Researcher: The target is a BlaI/MecI/CopY family transcriptional regulator from Lachnospiraceae, possibly just one domain of it: MNRKTLSPRQLQVMEILWEAKEGMTASAIVKSSPDLQINTVQASLRSLVAKKYVQVGDIVYSGTVLSRSYIPLVSREEYLEMSCRQLSRLSGPSLVFANFIQAEKNEALLDELEEMIQQRKKELKEGE

The starting binder is an antibody Fv: VH: EVQLLESGGDLIQPGGSLRLSCAASGVFIFIYSMSWVRQAPGKGLEWVSIIDGKGKTEYADSVKGRFTISRDNSKNTLYLQMHSLRAEDTAVYYCARYLPGLGTDVWGKGTTVTVSS VL: DIVMTQSPSFLSASVGDRVTITCRASQGVHLYLAWYQQKPGKAPKLLIQAAISLLSGVPSRFSGSGSGTEFTLTISSLQPEDFATYYCQQVREYPLTFGQGTKVEIK

Where does it sit?

Modeller: The heavy chain (HC) meets acidic helical residues, including Glu77, Glu78 and Glu81, and the Leu73–Ser75 loop. The light chain (LC) covers strand residues Gln55–Asp58 and Ile71, plus Lys21 and Glu22 in another loop. Binder residues carry HC or LC, numbered sequentially along each chain; unlabelled residues are the target's. All structures and outcomes here are predictions, untested by experiment.

Researcher: What does LC Leu31Asp, in CDR-L1, do?

Modeller: It is predicted to be strongly deleterious. The leucine rests against Gly57 and Ile71, whereas the aspartate variant has no reliable pose. Replacing that nonpolar contact with a negative charge near Asp58 is a plausible cause.

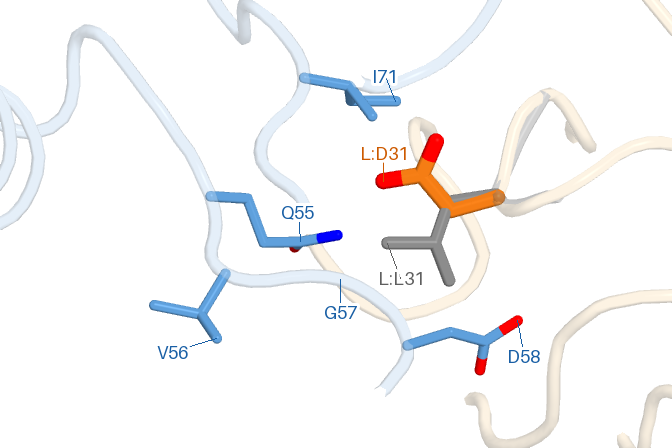
LC Leu31Asp laid onto the earlier pose near Gly57, Asp58 and Ile71, with the old side chain gray, the new one orange and target residues blue. Each close-up shows one of several predicted models, with close polar atoms joined by dashes; the text counts only contacts that most of the models share.

Researcher: And LC Ile52Arg, in CDR-L2?

Modeller: Computed binding goes up. Isoleucine lies against Gln55, while the longer, positive arginine reaches Asp58 and forms a salt bridge, which probably explains the gain. This variant becomes the current lead.

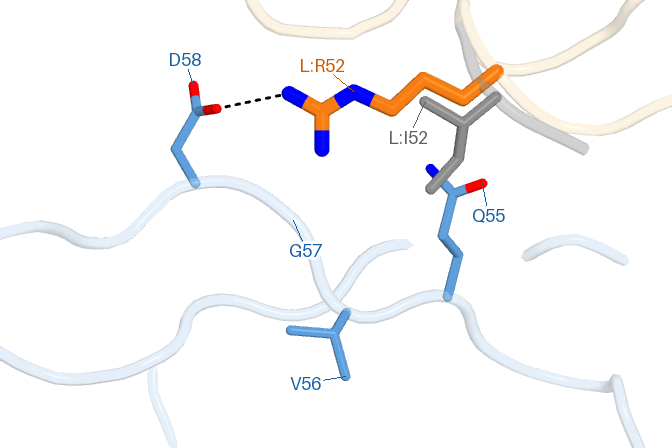
LC Ile52Arg beside Gln55 and Asp58.

Researcher: What about HC Leu99Ala, in CDR-H3, with LC Leu31Met?

Modeller: The pair is inferior by the score. HC position 99 loses its packing on Glu78, and the methionine keeps Ile71 but not Gly57. LC Arg52 gains a hydrogen bond to the Val56 backbone, yet several neighboring contacts vanish. Thinner packing may be responsible, though neither mutation can be singled out.

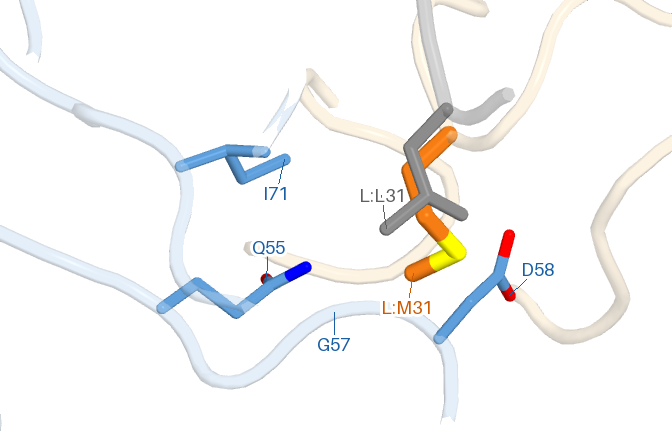
LC Leu31Met near Gly57 and Ile71.

Researcher: How does HC Leu102Glu, also in CDR-H3, fare?

Modeller: The predicted effect is strongly negative. Leucine nestles against Leu73, Val74 and Ser75; with glutamate, no convincing complex emerges. A carboxylate likely suits this largely nonpolar patch poorly, especially with Glu78 nearby.

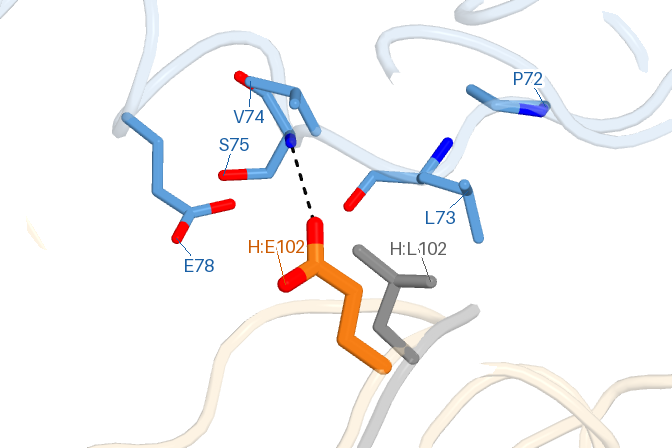
HC Leu102Glu by Leu73, Val74, Ser75 and Glu78.

Researcher: Suppose HC Phe30Trp, in CDR-H1, comes with LC Ser53Met, in CDR-L2.

Modeller: Computed binding goes down. Both larger residues keep their partners, Met116 and Leu73 respectively, but LC Arg52 loses its salt bridge and LC Tyr32 leaves Lys21. The added bulk may shift the fit, through either mutation or both.

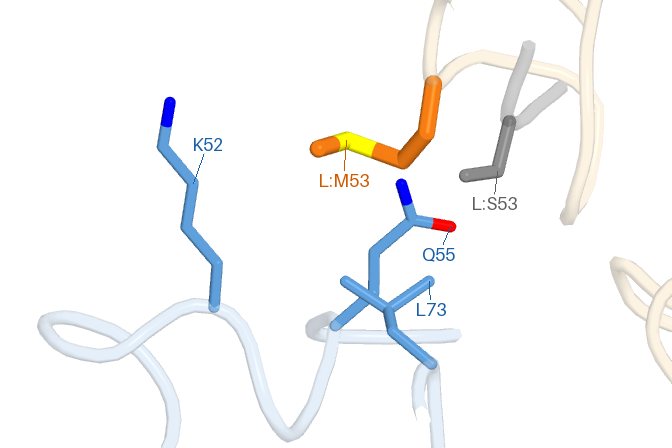
LC Ser53Met near Gln55 and Leu73.

Researcher: What happens with HC Tyr32Leu, in CDR-H1?

Modeller: It is predicted to be neutral, so the current lead stays. Tyrosine contacts Glu77, Glu78 and Glu81, hydrogen bonding to the last. Leucine keeps only the packing on Glu77 and Glu81. The HC Phe28 backbone now bonds to Glu81, perhaps compensating, while framework contacts with Glu112 and Glu115 lapse.

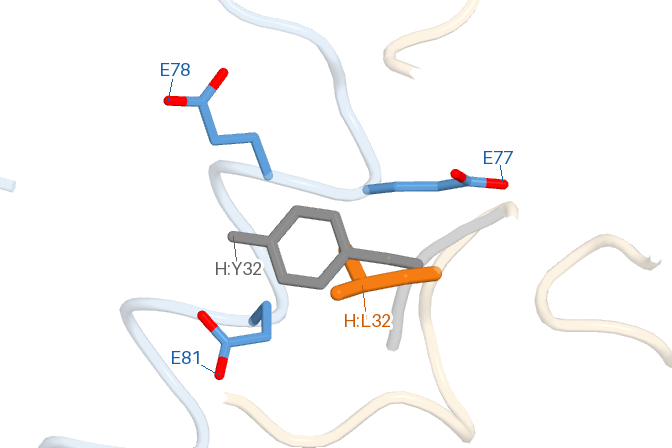
HC Tyr32Leu by Glu77, Glu78 and Glu81, with the old binder laid onto the new pose.

Researcher: And HC Tyr32Lys?

Modeller: That is far inferior by the score, and no dependable pose remains. Three neighboring glutamates might seem ideal for lysine. Since tyrosine and leucine both serve, though, the position seems to need uncharged bulk against their carbon stems.

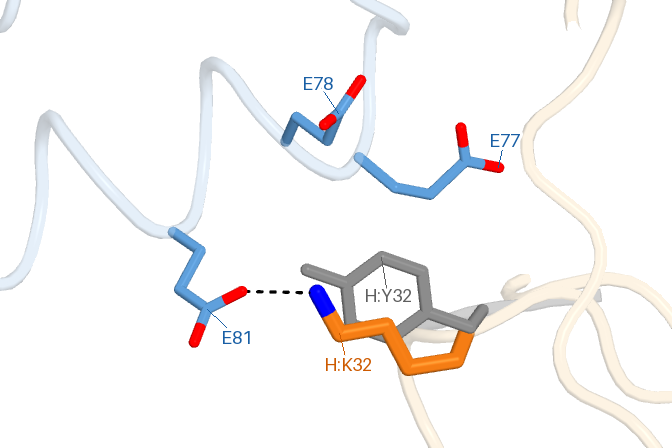
HC Tyr32Lys near Glu77, Glu78 and Glu81.

Researcher: What comes of HC Leu99His with HC Leu102Tyr?

Modeller: Computed binding falls sharply. The leucines cover Glu78 and Leu73–Ser75 respectively, and with both replaced the antibody cannot be placed confidently. Rigid, more polar rings may fit badly, but this trial cannot apportion the loss.

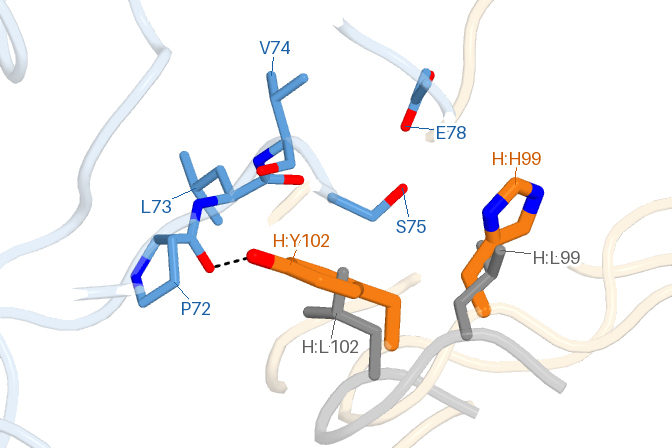
HC Leu99His and HC Leu102Tyr beside Leu73–Ser75 and Glu78.

Researcher: How about LC Arg52Tyr?

Modeller: The predicted effect is negative. Tyrosine lies on Gln55 and hydrogen bonds to the Val56 backbone, but gives up the Asp58 salt bridge. That loss, along with HC Ile31 leaving Glu77, apparently outweighs a salt bridge gained between LC Arg92 and Glu22.

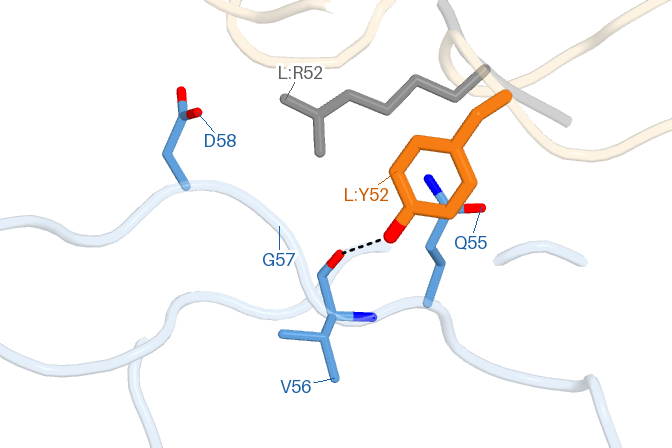
LC Arg52Tyr along Gln55–Asp58.

Researcher: Take HC Gly26Leu with HC Phe28Trp, both in CDR-H1.

Modeller: They leave computed binding about level and are not kept. HC position 26 only grazes Arg85 either way, and the aromatic at HC position 28 trades Met116 for Cys84. HC Ile31 gains Glu81 as the framework releases Glu112 and Glu115, so the exchanges seem to cancel.

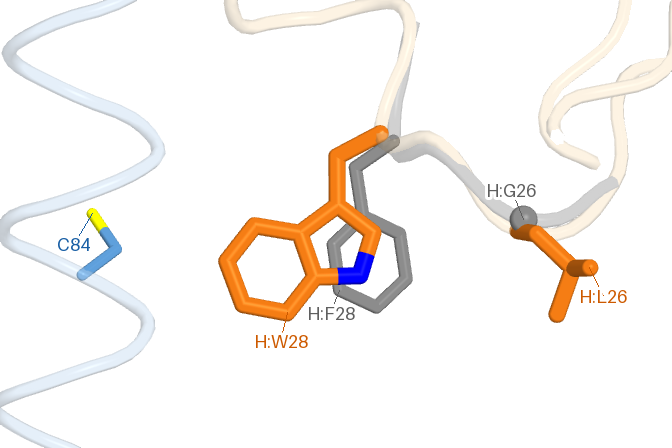
HC Gly26Leu and HC Phe28Trp with Cys84, the old binder laid onto the new pose.

Researcher: What does HC Pro100Arg do in CDR-H3?

Modeller: It ties by the score and is set aside. Proline sits against Glu77, whereas arginine merely brushes Trp18. Despite the acidic surroundings it finds no salt bridge, which may be why the charge adds nothing.

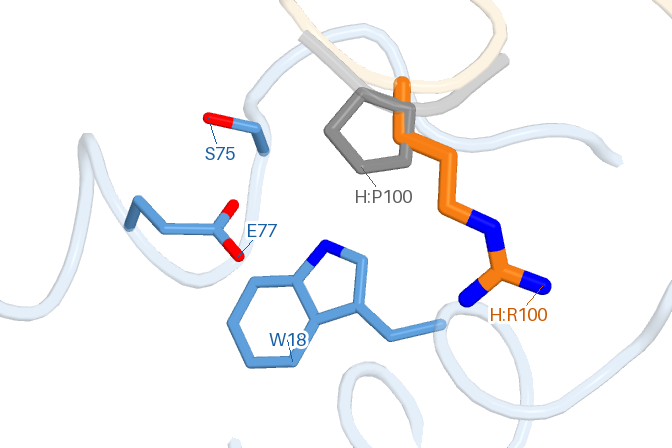
HC Pro100Arg near Trp18 and Glu77.

Researcher: And HC Gly101Arg, next door, with LC Leu31Gln?

Modeller: The pair is predicted to be beneficial and joins the current lead. Glycine has no lasting contact, while arginine lies along Lys21 and hydrogen bonds to its backbone. Glutamine keeps Gly57 and exchanges Ile71 packing for a hydrogen bond to Gln55.

LC Arg52 moves from Asp58 to Gln55 and the Val56 backbone, LC His30 bonds to Asp58, and LC Tyr32 leaves Lys21 and Glu22. The added hydrogen bonds probably help, but the credit cannot be split.

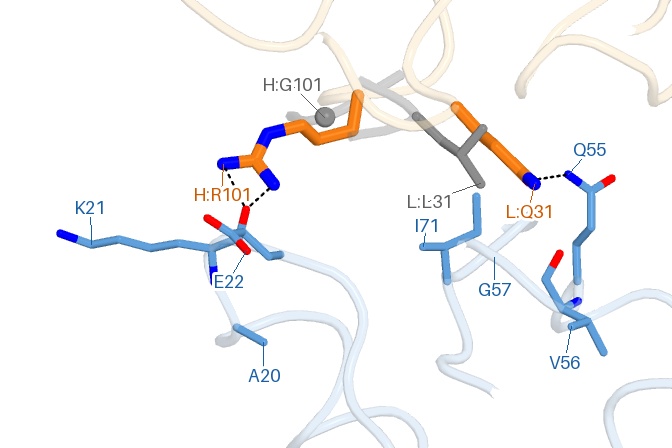
HC Gly101Arg and LC Leu31Gln with Lys21, Gln55, Gly57 and Ile71.

Researcher: What about HC Leu102Tyr alone?

Modeller: Its predicted effect is severely negative. No credible pose replaces the leucine's fit on Leu73–Ser75. Tyrosine alone could therefore account for the earlier paired result. Taken with glutamate, it suggests a spot that needs a compact, nonpolar side chain.

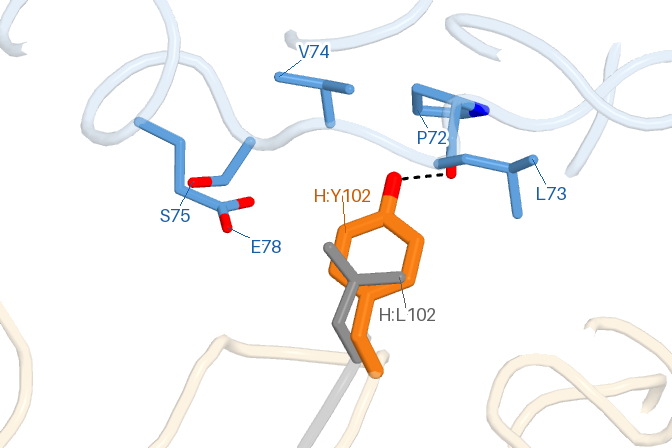
HC Leu102Tyr by Leu73, Val74 and Ser75.

Researcher: How does LC His30Arg, in CDR-L1, compare?

Modeller: It is inferior by the score. Histidine's hydrogen bond to Asp58 gives way to packing on Asp58 and Glu22, and both the new arginine and HC Arg101 form salt bridges with Glu22. The contacts do not clearly explain the drop.

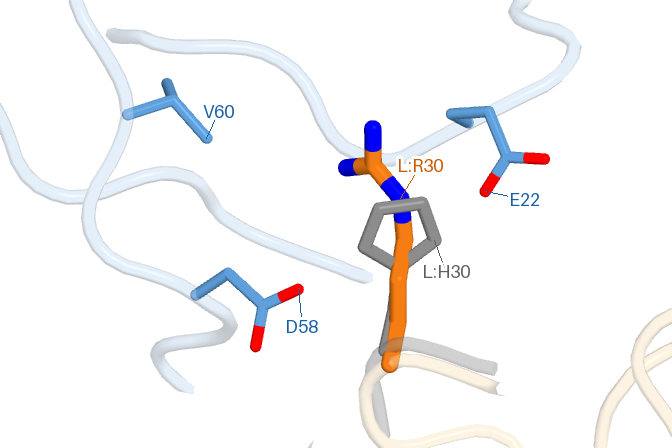
LC His30Arg with Glu22 and Asp58.

Researcher: Consider HC Arg101Gly with LC Arg52Thr.

Modeller: Together they are predicted to be deleterious. Glycine abandons Lys21, and threonine hydrogen bonds to Gln55 but drops the Val56 backbone. LC Gln31 takes over Ile71 from LC Tyr32. Losing two backbone hydrogen bonds may be the cost, though neither mutation is isolated.

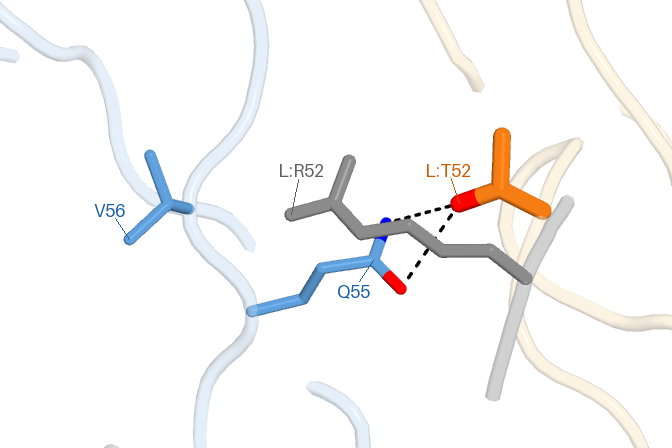
LC Arg52Thr near Gln55 and Val56.

Researcher: What does HC Val27Arg, in CDR-H1, bring?

Modeller: Computed binding goes up, and the current lead takes it on. Valine hardly reaches Glu81, and arginine only skims Ser88. However, HC Phe28 now settles onto Glu81, Cys84 and Arg85, while HC Phe30 leaves Met116. The benefit is probably indirect, through a reseated loop.

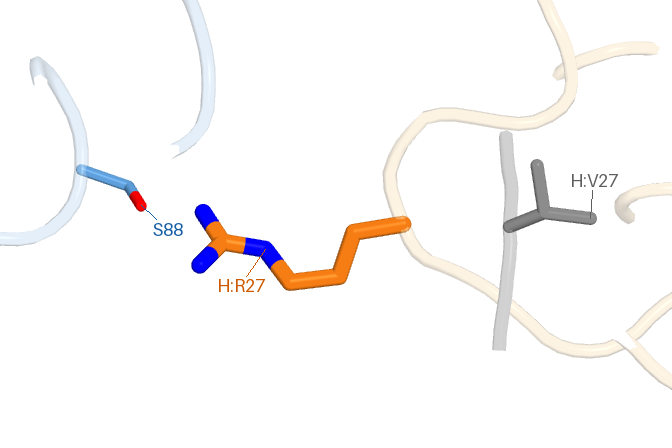
HC Val27Arg near Ser88, with the old binder laid onto the new pose.

Researcher: And the reversion LC Arg52Ile?

Modeller: The predicted effect is neutral, so arginine stays. Isoleucine keeps the Gln55 packing without the hydrogen bond to Val56. Arginine's earlier advantage apparently depends on context, since its Asp58 salt bridge is already gone here.

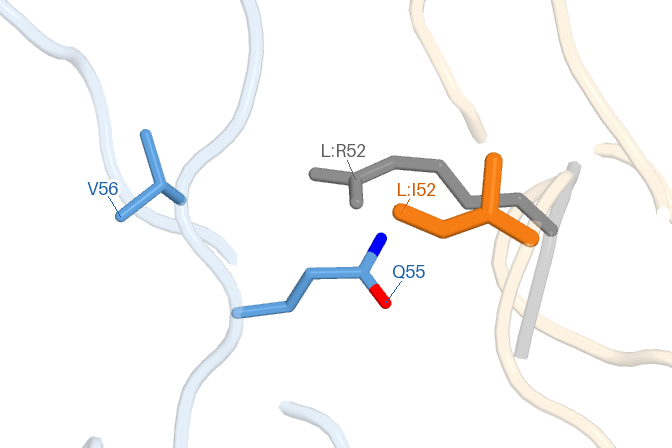
LC Arg52Ile beside Gln55 and Val56.

Researcher: Which design is best overall?

Modeller: The one carrying HC Val27Arg, HC Gly101Arg, LC Leu31Gln and LC Ile52Arg. It is far superior to the start by the score, although its predicted interface is only moderately confident.

Its sequence is: VH: EVQLLESGGDLIQPGGSLRLSCAASGRFIFIYSMSWVRQAPGKGLEWVSIIDGKGKTEYADSVKGRFTISRDNSKNTLYLQMHSLRAEDTAVYYCARYLPRLGTDVWGKGTTVTVSS VL: DIVMTQSPSFLSASVGDRVTITCRASQGVHQYLAWYQQKPGKAPKLLIQAARSLLSGVPSRFSGSGSGTEFTLTISSLQPEDFATYYCQQVREYPLTFGQGTKVEIK

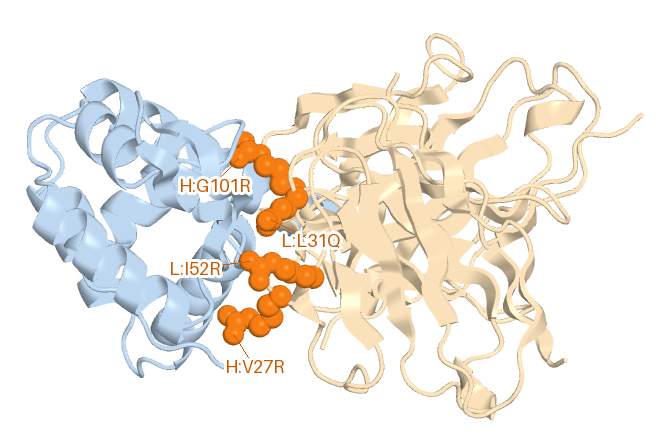
The whole final complex, target pale blue and binder pale orange, with side chains that differ from the start as orange spheres.

Researcher: What does this target want from a binder?

Modeller: The predictions favor close packing bordered by hydrogen bonds. On the heavy chain, that means leucine at HC position 102 against Leu73–Ser75, and tyrosine or leucine at HC position 32 on Glu77 and Glu81. HC Leu99 on Glu78 looks worth keeping, though it only changes in pairs. Arginine at HC position 27 is favored, apparently by seating HC Phe28 on the helix.

They also favor HC Arg101, reaching the backbone around Ala20 and Lys21, together with LC Gln31, bonding to Gln55. LC position 30 prefers histidine to arginine, and LC position 52 eventually accepts either arginine or isoleucine against Gln55.

Avoid aspartate at LC position 31, glutamate or tyrosine at HC position 102, and lysine at HC position 32. Although the site is acidic, positive charge helps predicted binding only at particular positions.